# Tuning a minibinder against uridine kinase

The target was uridine kinase from the Terrabacteria group.

Target sequence: MKRDWCVLLIGGASGSGKTCVSYPIAKLYDVNLIEADDFQVFLEAVSTPEQQPEIHYWDTHPDWQLEGAEATVGQLIDVGRAFIPGLEAVIINHIESDMPVVIEGDFILPELCSLFDGSKVKSVFIHEPSREQILNNFLAREPDYGLQEYRTDVSHKYGNWLAAECSRYGIPVIESKPWNTVIDRILSM

Starting minibinder: MPRRLTDDEREELLAFLRDPFDENFGYRYDDHSDDQLDHVVRVAARAIEAMIERGNFDADAVIEIIR

Predicted starting complex, target first:
């Protein structure tokens, strides 16, 4: 498969299917895959809540669901902003080392993607506009948790916010359905 | 101007990051080679160093936590 990027950024809210497309795409191009959300563990481990309250939010707010879905979306955005300096450095390091990679994650913001001119970095966001589809995706993935209404509300709102931000920055948004064409649609961007 | 990590401090950071990574992500990387896992830890260390250089993290505070 011919590749015209060094770094491919794949964003999207939880329940949108971005991980399901990211692994096959990384395998198709024979490149490494980084799940950016893993960095949250590393950044938490080397900091305190006083230093990085956004990164430590869920540890310091065990009742976060009581604040409402809009508030939770706001915290996801704040975490994504806190990640920008580190993720930017990771992207630059891969470009400078000529080490191709797919980076996927919930906390990849369109703002981060906008820092790059597209010559070496390509970005795409996976969007599921149907709340009902997101709810069913979580149920299929985690059947023992039942219907995850709150998590679905958060992901639906966050996914819509991400799509609107992508529009502002001119970043491609690919709807997850139909599933049998989603990878081909990403590859044909 | 934020101070940078020394080479010895960078090695301490790399050693430290392996423990939280294995505890939290071992099941996700069961089929990954040692080289692939080493790459993720080195990438994380580079991100942390960049945040120190930008002033987002304090080098002395990071070193105090990992020691």
């Amino acid at each position: 498969m011919k590749r015209d990027w060094c770094v491919l950024l794949i964003g999207g809210a939880s329940g949108s299917g971005k991980t399901c497309v990211s692994y096959p795409i990384a395998k198709l191009y024979d490149v490494n895959l980084i799940e950016a959300d893993d960095f949250q563990v590393f950044l938490e481990a080397v900091s305190t809540p006083e230093q990085q309250p956004e990164i430590h939010y869920w540890d310091t707010h065990p009742d976060w669901q009581l604040e409402g879905a809009e508030a939770t979306v706001g915290q996801l955005i704040d975490v994504g902003r806190a990640f920008i300096p580190g993720l930017e450095a990771v992207i630059i390091n891969h470009i400078e080392s000529d080490m191709p990679v797919v980076i996927e994650g919930d906390f990849i913001l369109p703002e981060l993607c906008s820092l790059f001119d597209g010559s070496k970095v390509k970005s795409v966001f996976i969007h599921e506009p149907s709340r009902e589809q997101i709810l069913n995706n979580f149920l299929a993935r985690e059947p023992d948790y039942g219907l995850q209404e709150y998590r679905t509300d958060v992901s639906h709102k966050y996914g819509n916010w991400l799509a609107a931000e992508c529009s502002r920055y001119g970043i491609p948004v690919i709807e997850s359905k139909p599933w049998n064409t989603v990878i081909d649609r990403i590859l044909s961007m | 101007m934020p101070r940078r990590l020394t080479d010895d401090e960078r090695e301490e950071l790399l050693a430290f990051l392996r423990d939280p990574f294995d505890e939290n992500f071992g099941y996700r990387y069961d089929d990954h080679s040692d080289d692939q896992l080493d790459h993720v830890v080195r990438v994380a260390a580079r991100a942390i160093e960049a945040m120190i250089e930008r002033g987002n993290f304090d080098a002395d505070a990071v070193i105090e936590i990992i020691r």

Every structure and binding outcome here was predicted by computer, and none was measured.

## The binder's second helix and flanking loops

The first mutant was Y29D/I48L. The binder's Y29, in a loop, had no consistent contact with the target, while I48, on helix 2, rested against the target's V46. The pair was predicted to be deleterious, and the starting design remained the running best. L48 still met V46, and D29 found no lasting partner, so the contacts do not explain the loss or show which swap caused it.

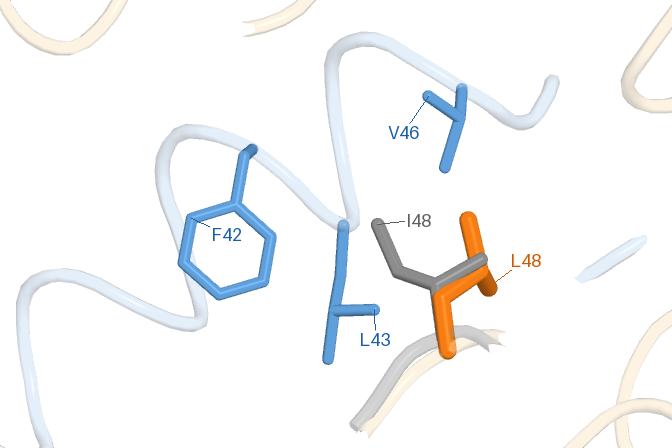
The I48L swap beside target F42, L43 and V46, with the old side chain in gray, the new one in orange and target residues in blue. The close-ups each come from a single predicted structure, whose polar contacts are dashed; the text follows the consensus of the predictions, so the two can differ.

A44L/F57Y enlarged two binder side chains. A44, on helix 2, had touched the target's F42, and F57, in the following loop, had lain against target L43, V46, S47 and Q52. This combination was predicted to be deleterious and was dropped. L44 reached target F39 as well as F42, and Y57 kept its neighbors while adding a hydrogen bond to the backbone of target L43. Crowding by the leucine or the cost of burying a hydroxyl might have outweighed those gains, but the swaps were not tested separately.

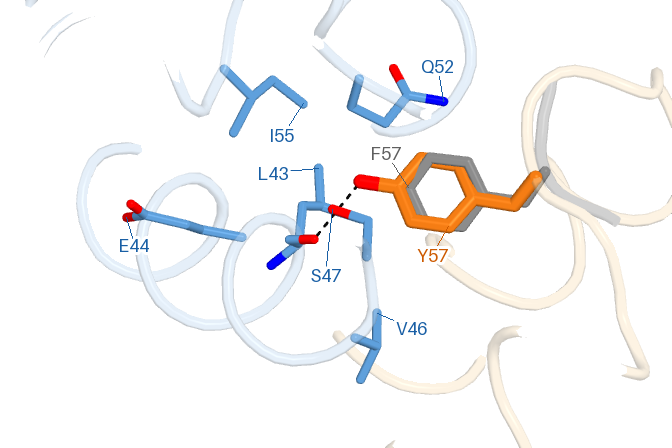
The F57Y swap among target L43, E44, V46, S47, Q52 and I55.

A47F replaced a helix 2 alanine whose only partner was the target's G86. The swap was predicted to be beneficial, and this mutant became the running best. F47 spread across target F39, L43, F83, G86, L87 and V90, although binder N56 lost its contact with target P85. Glycine has no side chain, so G86 leaves room among its nonpolar neighbors. The ring probably filled a greasy pocket that alanine had left mostly empty.

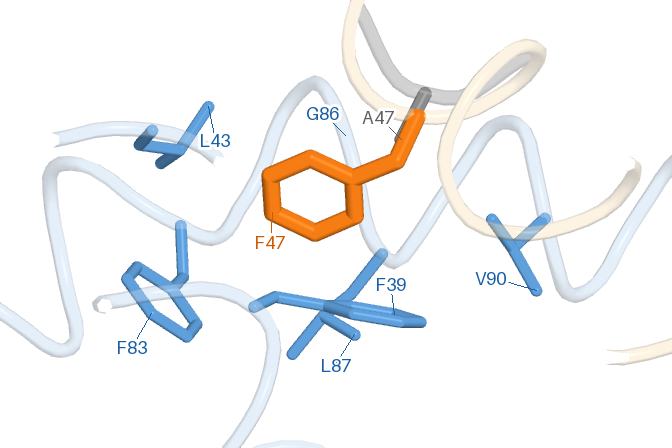
The A47F swap with target F39, L43, F83, G86, L87 and V90.

F57P removed the binder's loop ring from its place against target L43, V46, S47 and Q52. The prediction was neutral, so F57 stayed. Proline touched target L43, S47 and Q51. Meanwhile, binder I48 picked up target F42, and binder N56 settled against target Q51 and hydrogen-bonded to its backbone. These new contacts may have made up for the missing ring.

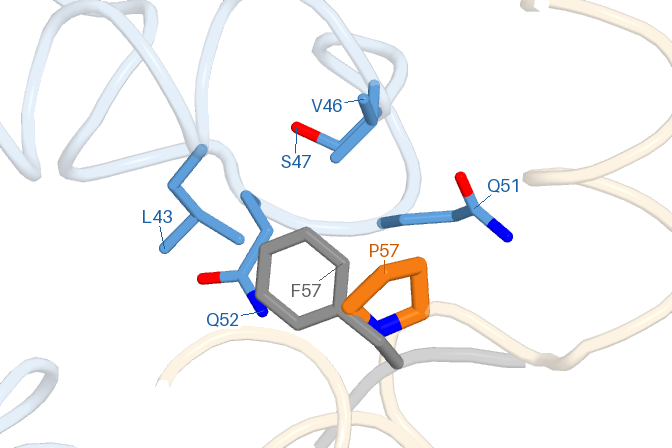
The F57P swap near target L43, V46, S47, Q51 and Q52.

F47L changed the binder residue seated among target F39, L43, F83, G86, L87 and V90. It was predicted to be neutral, leaving the running best unchanged. Leucine held on to all but F83 and L87, and binder F57 gained a contact with target I55. The pocket appeared to need nonpolar bulk more than an aromatic ring as such.

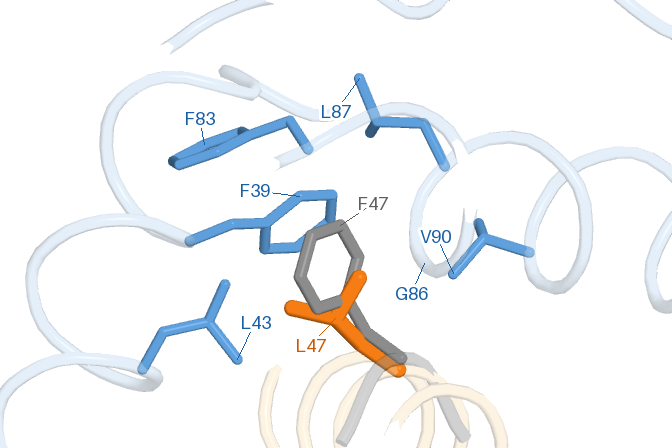
The F47L swap with target F39, L43, F83, G86, L87 and V90.

With F57L, the binder's loop position facing target L43, V46, S47 and Q52 changed again. Leucine was also predicted to be neutral and was not kept. It lay against target L43, Q51 and Q52. Since phenylalanine, proline and leucine fared alike, this site probably accepted several nonpolar shapes, all of which reached L43.

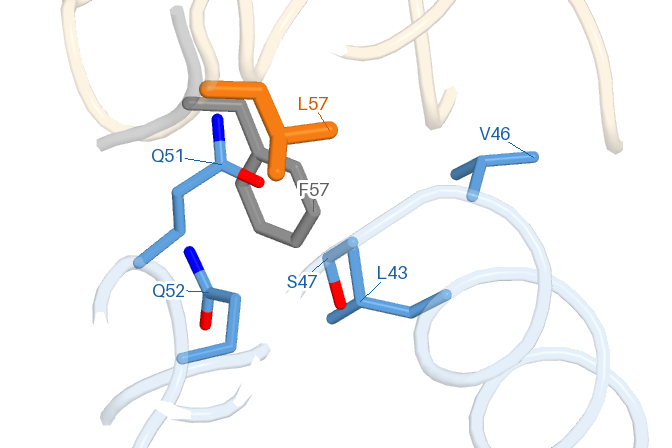
The F57L swap beside target L43, V46, S47, Q51 and Q52.

## The edges of the contact surface

R46K exchanged one positive side chain for another on the binder's helix 2, where arginine leaned on the target's N93. The computed effect was neutral, and R46 remained. Lysine touched target V90 and N93. The arginine had formed no salt bridge, so there was probably little specific chemistry to lose.

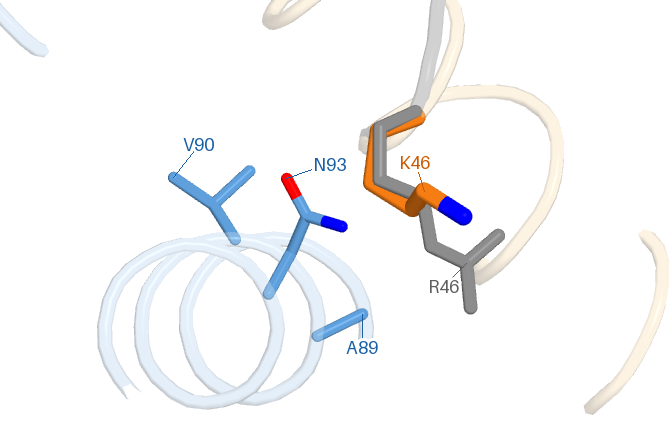
The R46K swap next to target A89, V90 and N93.

On the binder's helix 1, N24D altered a residue that only grazed the target's V41. The swap was predicted to be neutral and was set aside. Aspartate brushed V41 just as lightly, suggesting that the new negative charge sat too far out to matter.

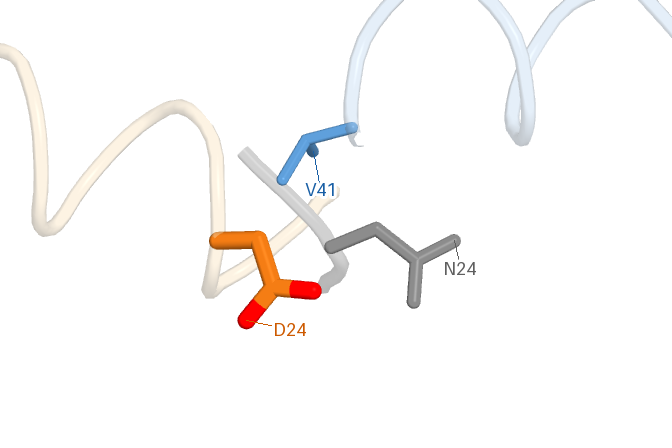
The N24D swap near target V41.

## Where helix 2 meets target P85 and G86

M51W put a large ring system in place of a binder methionine that lay across target L43, P85 and G86. Tryptophan was predicted to be deleterious, so it was discarded. W51 touched target L43, I55 and A82 and hydrogen-bonded to the A82 backbone, but it left P85 and G86. The binder also lost the salt bridge from R54 to target E88, along with the contacts of R46 with target N93 and V62 with target V46. The rigid ring was probably too big for the site and nudged the binder out of position.

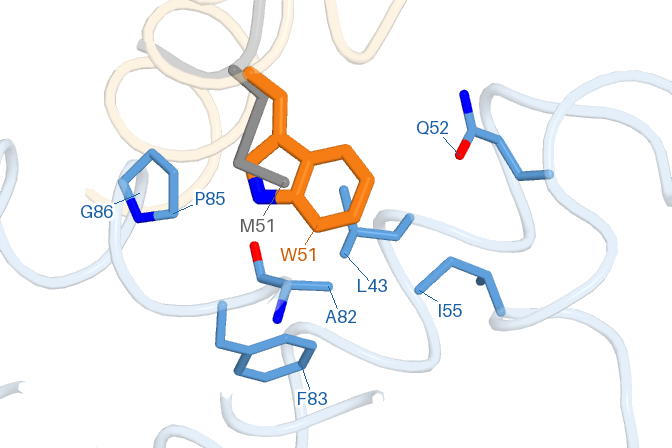
The M51W swap among target L43, Q52, I55, A82, F83, P85 and G86.

M51L gave the same binder position, over target L43, P85 and G86, a branched side chain. This swap was predicted to be beneficial and joined A47F in the running best. Leucine kept all three partners, while binder R46 eased away from target N93. The contacts alone do not account for the gain. Perhaps leucine, which suits helices and has less flexibility to give up than methionine, filled the same space at lower cost.

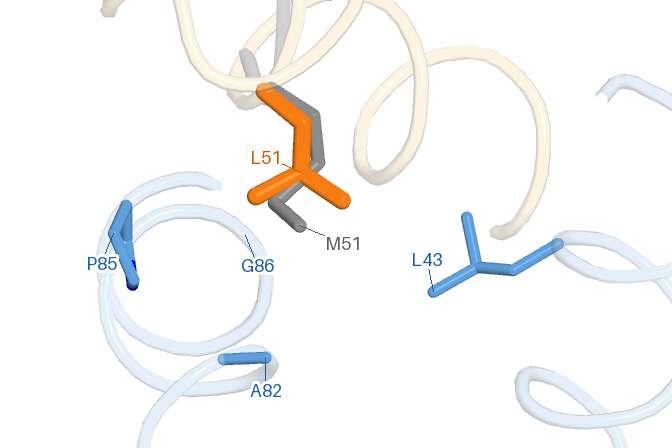
The M51L swap beside target L43, A82, P85 and G86.

## The nonpolar center and its rim

F47Y/I48Q added polar groups to two neighbors on the binder's helix 2. F47 had occupied the pocket of target F39, L43, F83, G86, L87 and V90, and I48 had covered target V46. The mutant was predicted to be strongly deleterious and went no further. No reliable bound arrangement emerged, so there were no new contacts to read. Burying a hydroxyl or an amide without a hydrogen-bond partner is costly, which is a plausible explanation, though either swap or both could have been responsible.

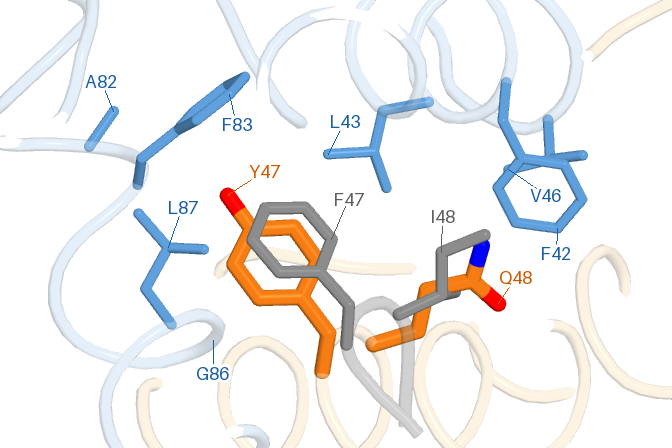
The F47Y/I48Q swaps with target F42, L43, V46, A82, F83, G86 and L87.

On the binder's helix 3, I65L reshaped a side chain resting on target V46 and S47. It came out neutral in the prediction, and I65 was retained. Leucine kept both contacts and added target T48, while binder F25 gained target V41. The two isomers likely covered this patch about equally well.

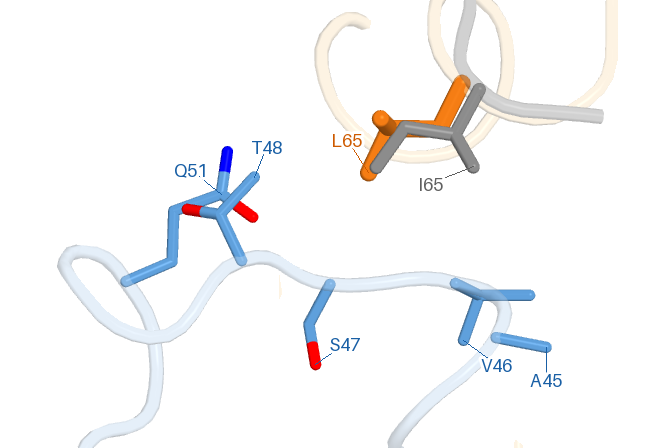
The I65L swap along target A45, V46, S47, T48 and Q51.

L13I made the reverse exchange on the binder's helix 1, where leucine just skimmed the target's V46. This too was predicted to be neutral, and the running best stood. Isoleucine had no stable target contact, although binder P20 now met target F42 and A45, and binder F21 met F42. Position 13 seemed to contribute little directly to the interface.

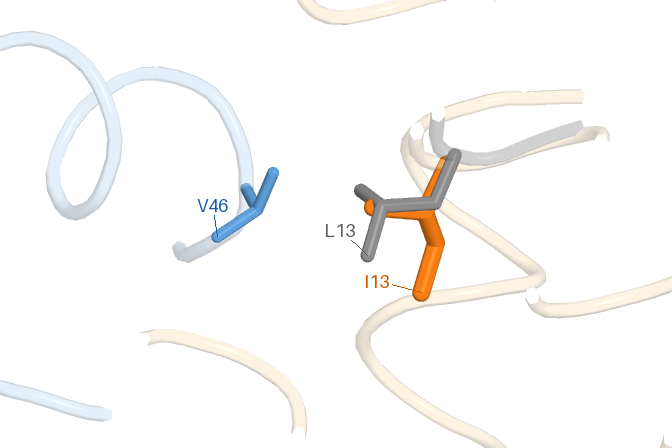
The L13I swap near target V46.

R46Y replaced a binder arginine that by now made only glancing contact with target A89, V90 and N93. Neutral was again the prediction, so tyrosine was not adopted. The ring sat more fully against all three, while binder F25 gained target V41 and binder V43 gained target H94. With arginine, lysine and tyrosine performing similarly, this was probably a peripheral site where extra contact counted for little.

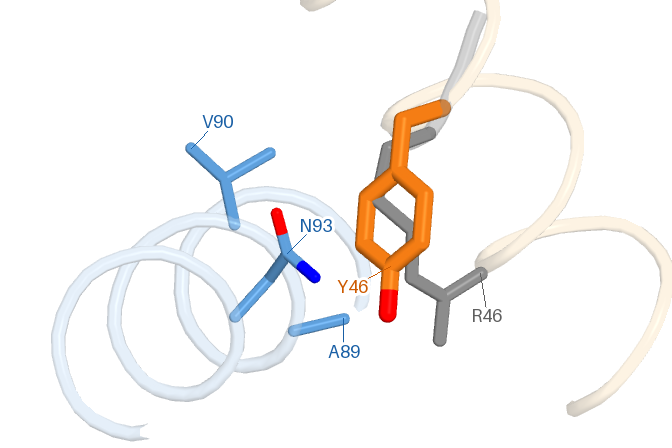
The R46Y swap beside target A89, V90 and N93.

## Helix 1 against target V41 and F42

F25L shrank a helix 1 side chain of the binder that, in the running best, touched target F42 and A45. The smaller residue was predicted to be beneficial and was carried forward. L25 lay against target D38, V41 and F42. Its binder neighbors also gained contacts: P20 with target A45, F21 with target F42, and N24 with target V41. Removing the ring may have let the helix settle more closely along this largely nonpolar stretch.

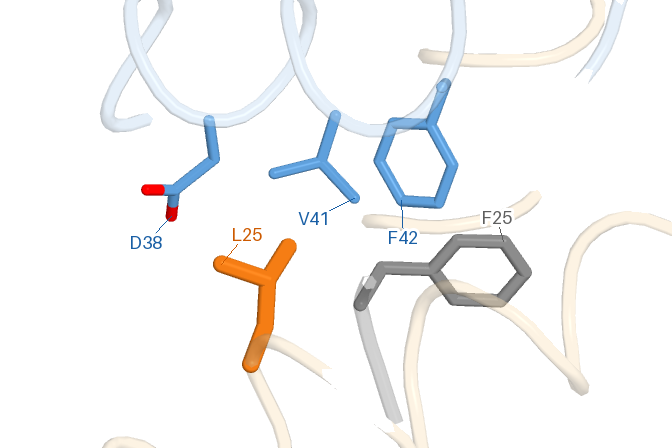
The F25L swap with target D38, V41 and F42, with the old binder overlaid on the new pose.

P20V/N24R changed two of those binder neighbors, P20 from its place on target A45 and N24 from its place on target V41. Together they were predicted to be beneficial, giving a new running best. V20 touched target F42 as well as A45, and R24 stayed on V41. Further off, binder H32 reached target Y23 and binder I48 reached target L43. Valine restores a backbone hydrogen-bond donor that proline lacks, and arginine's long stem can lie over a nonpolar residue. Either might have helped, but neither swap was tried alone.

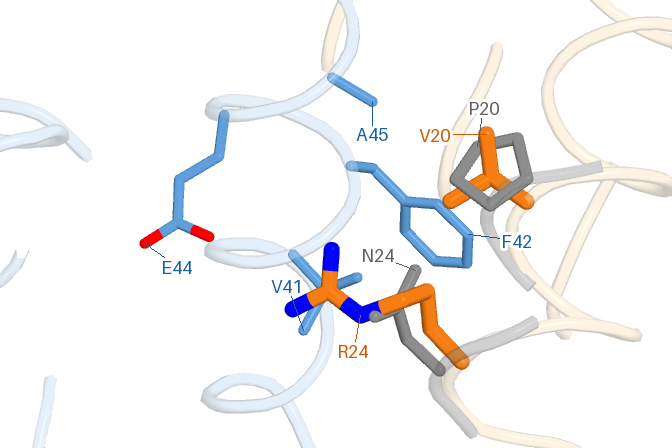
The P20V/N24R swaps against target V41, F42, E44 and A45.

## What the target wants from a binder

The overall best design carried P20V/N24R/F25L/A47F/M51L. It was predicted to bind far better than the starting design, and its interface was modelled with confidence.

Final minibinder: MPRRLTDDEREELLAFLRDVFDERLGYRYDDHSDDQLDHVVRVAARFIEALIERGNFDADAVIEIIR

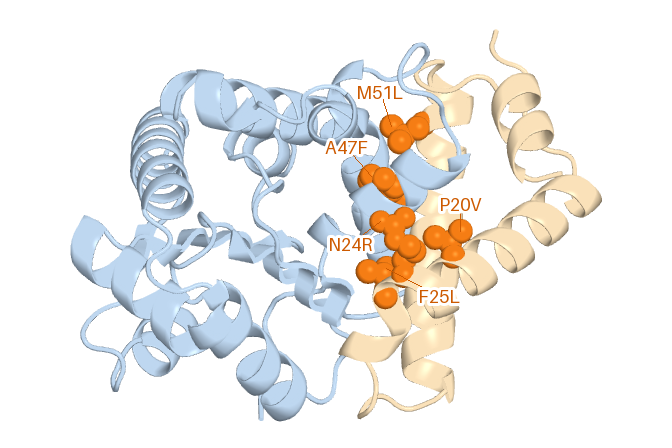
The whole final complex, with the target in pale blue, the binder in pale orange and side chains that differ from the start as orange spheres.

Above all, the predictions favor well-fitted nonpolar side chains on the binder's helix 2. Position 47 needs enough bulk, from phenylalanine or leucine, to fill the pocket around target F39, L43, G86 and V90. Position 51 does best with leucine over target L43, P85 and G86. Binder V43, A44 and I48 complete this face, and F57, V62 and I65 extend it around target V46.

On helix 1, the predictions favor leucine at binder position 25 and the V20/R24 pair, which join F16, L17 and F21 in covering target V41, F42, A45 and V46. Polar contacts border this surface in the final model: salt bridges from binder R28 to target E35 and D38 and from binder R54 to target E88, and hydrogen bonds from binder Y29, H39 and N56 to target D38, H94 and Q52, respectively. Their individual worth was not isolated. Binder positions 13, 46, 57 and 65 tolerated the single swaps tried.

The predictions argue against tryptophan at binder position 51, against the Y29D/I48L and A44L/F57Y combinations, and most strongly against making positions 47 and 48 more polar together. Extra contacts, even hydrogen bonds, did not reliably help. The favored designs filled the central pocket while leaving the helices room to sit close to the target.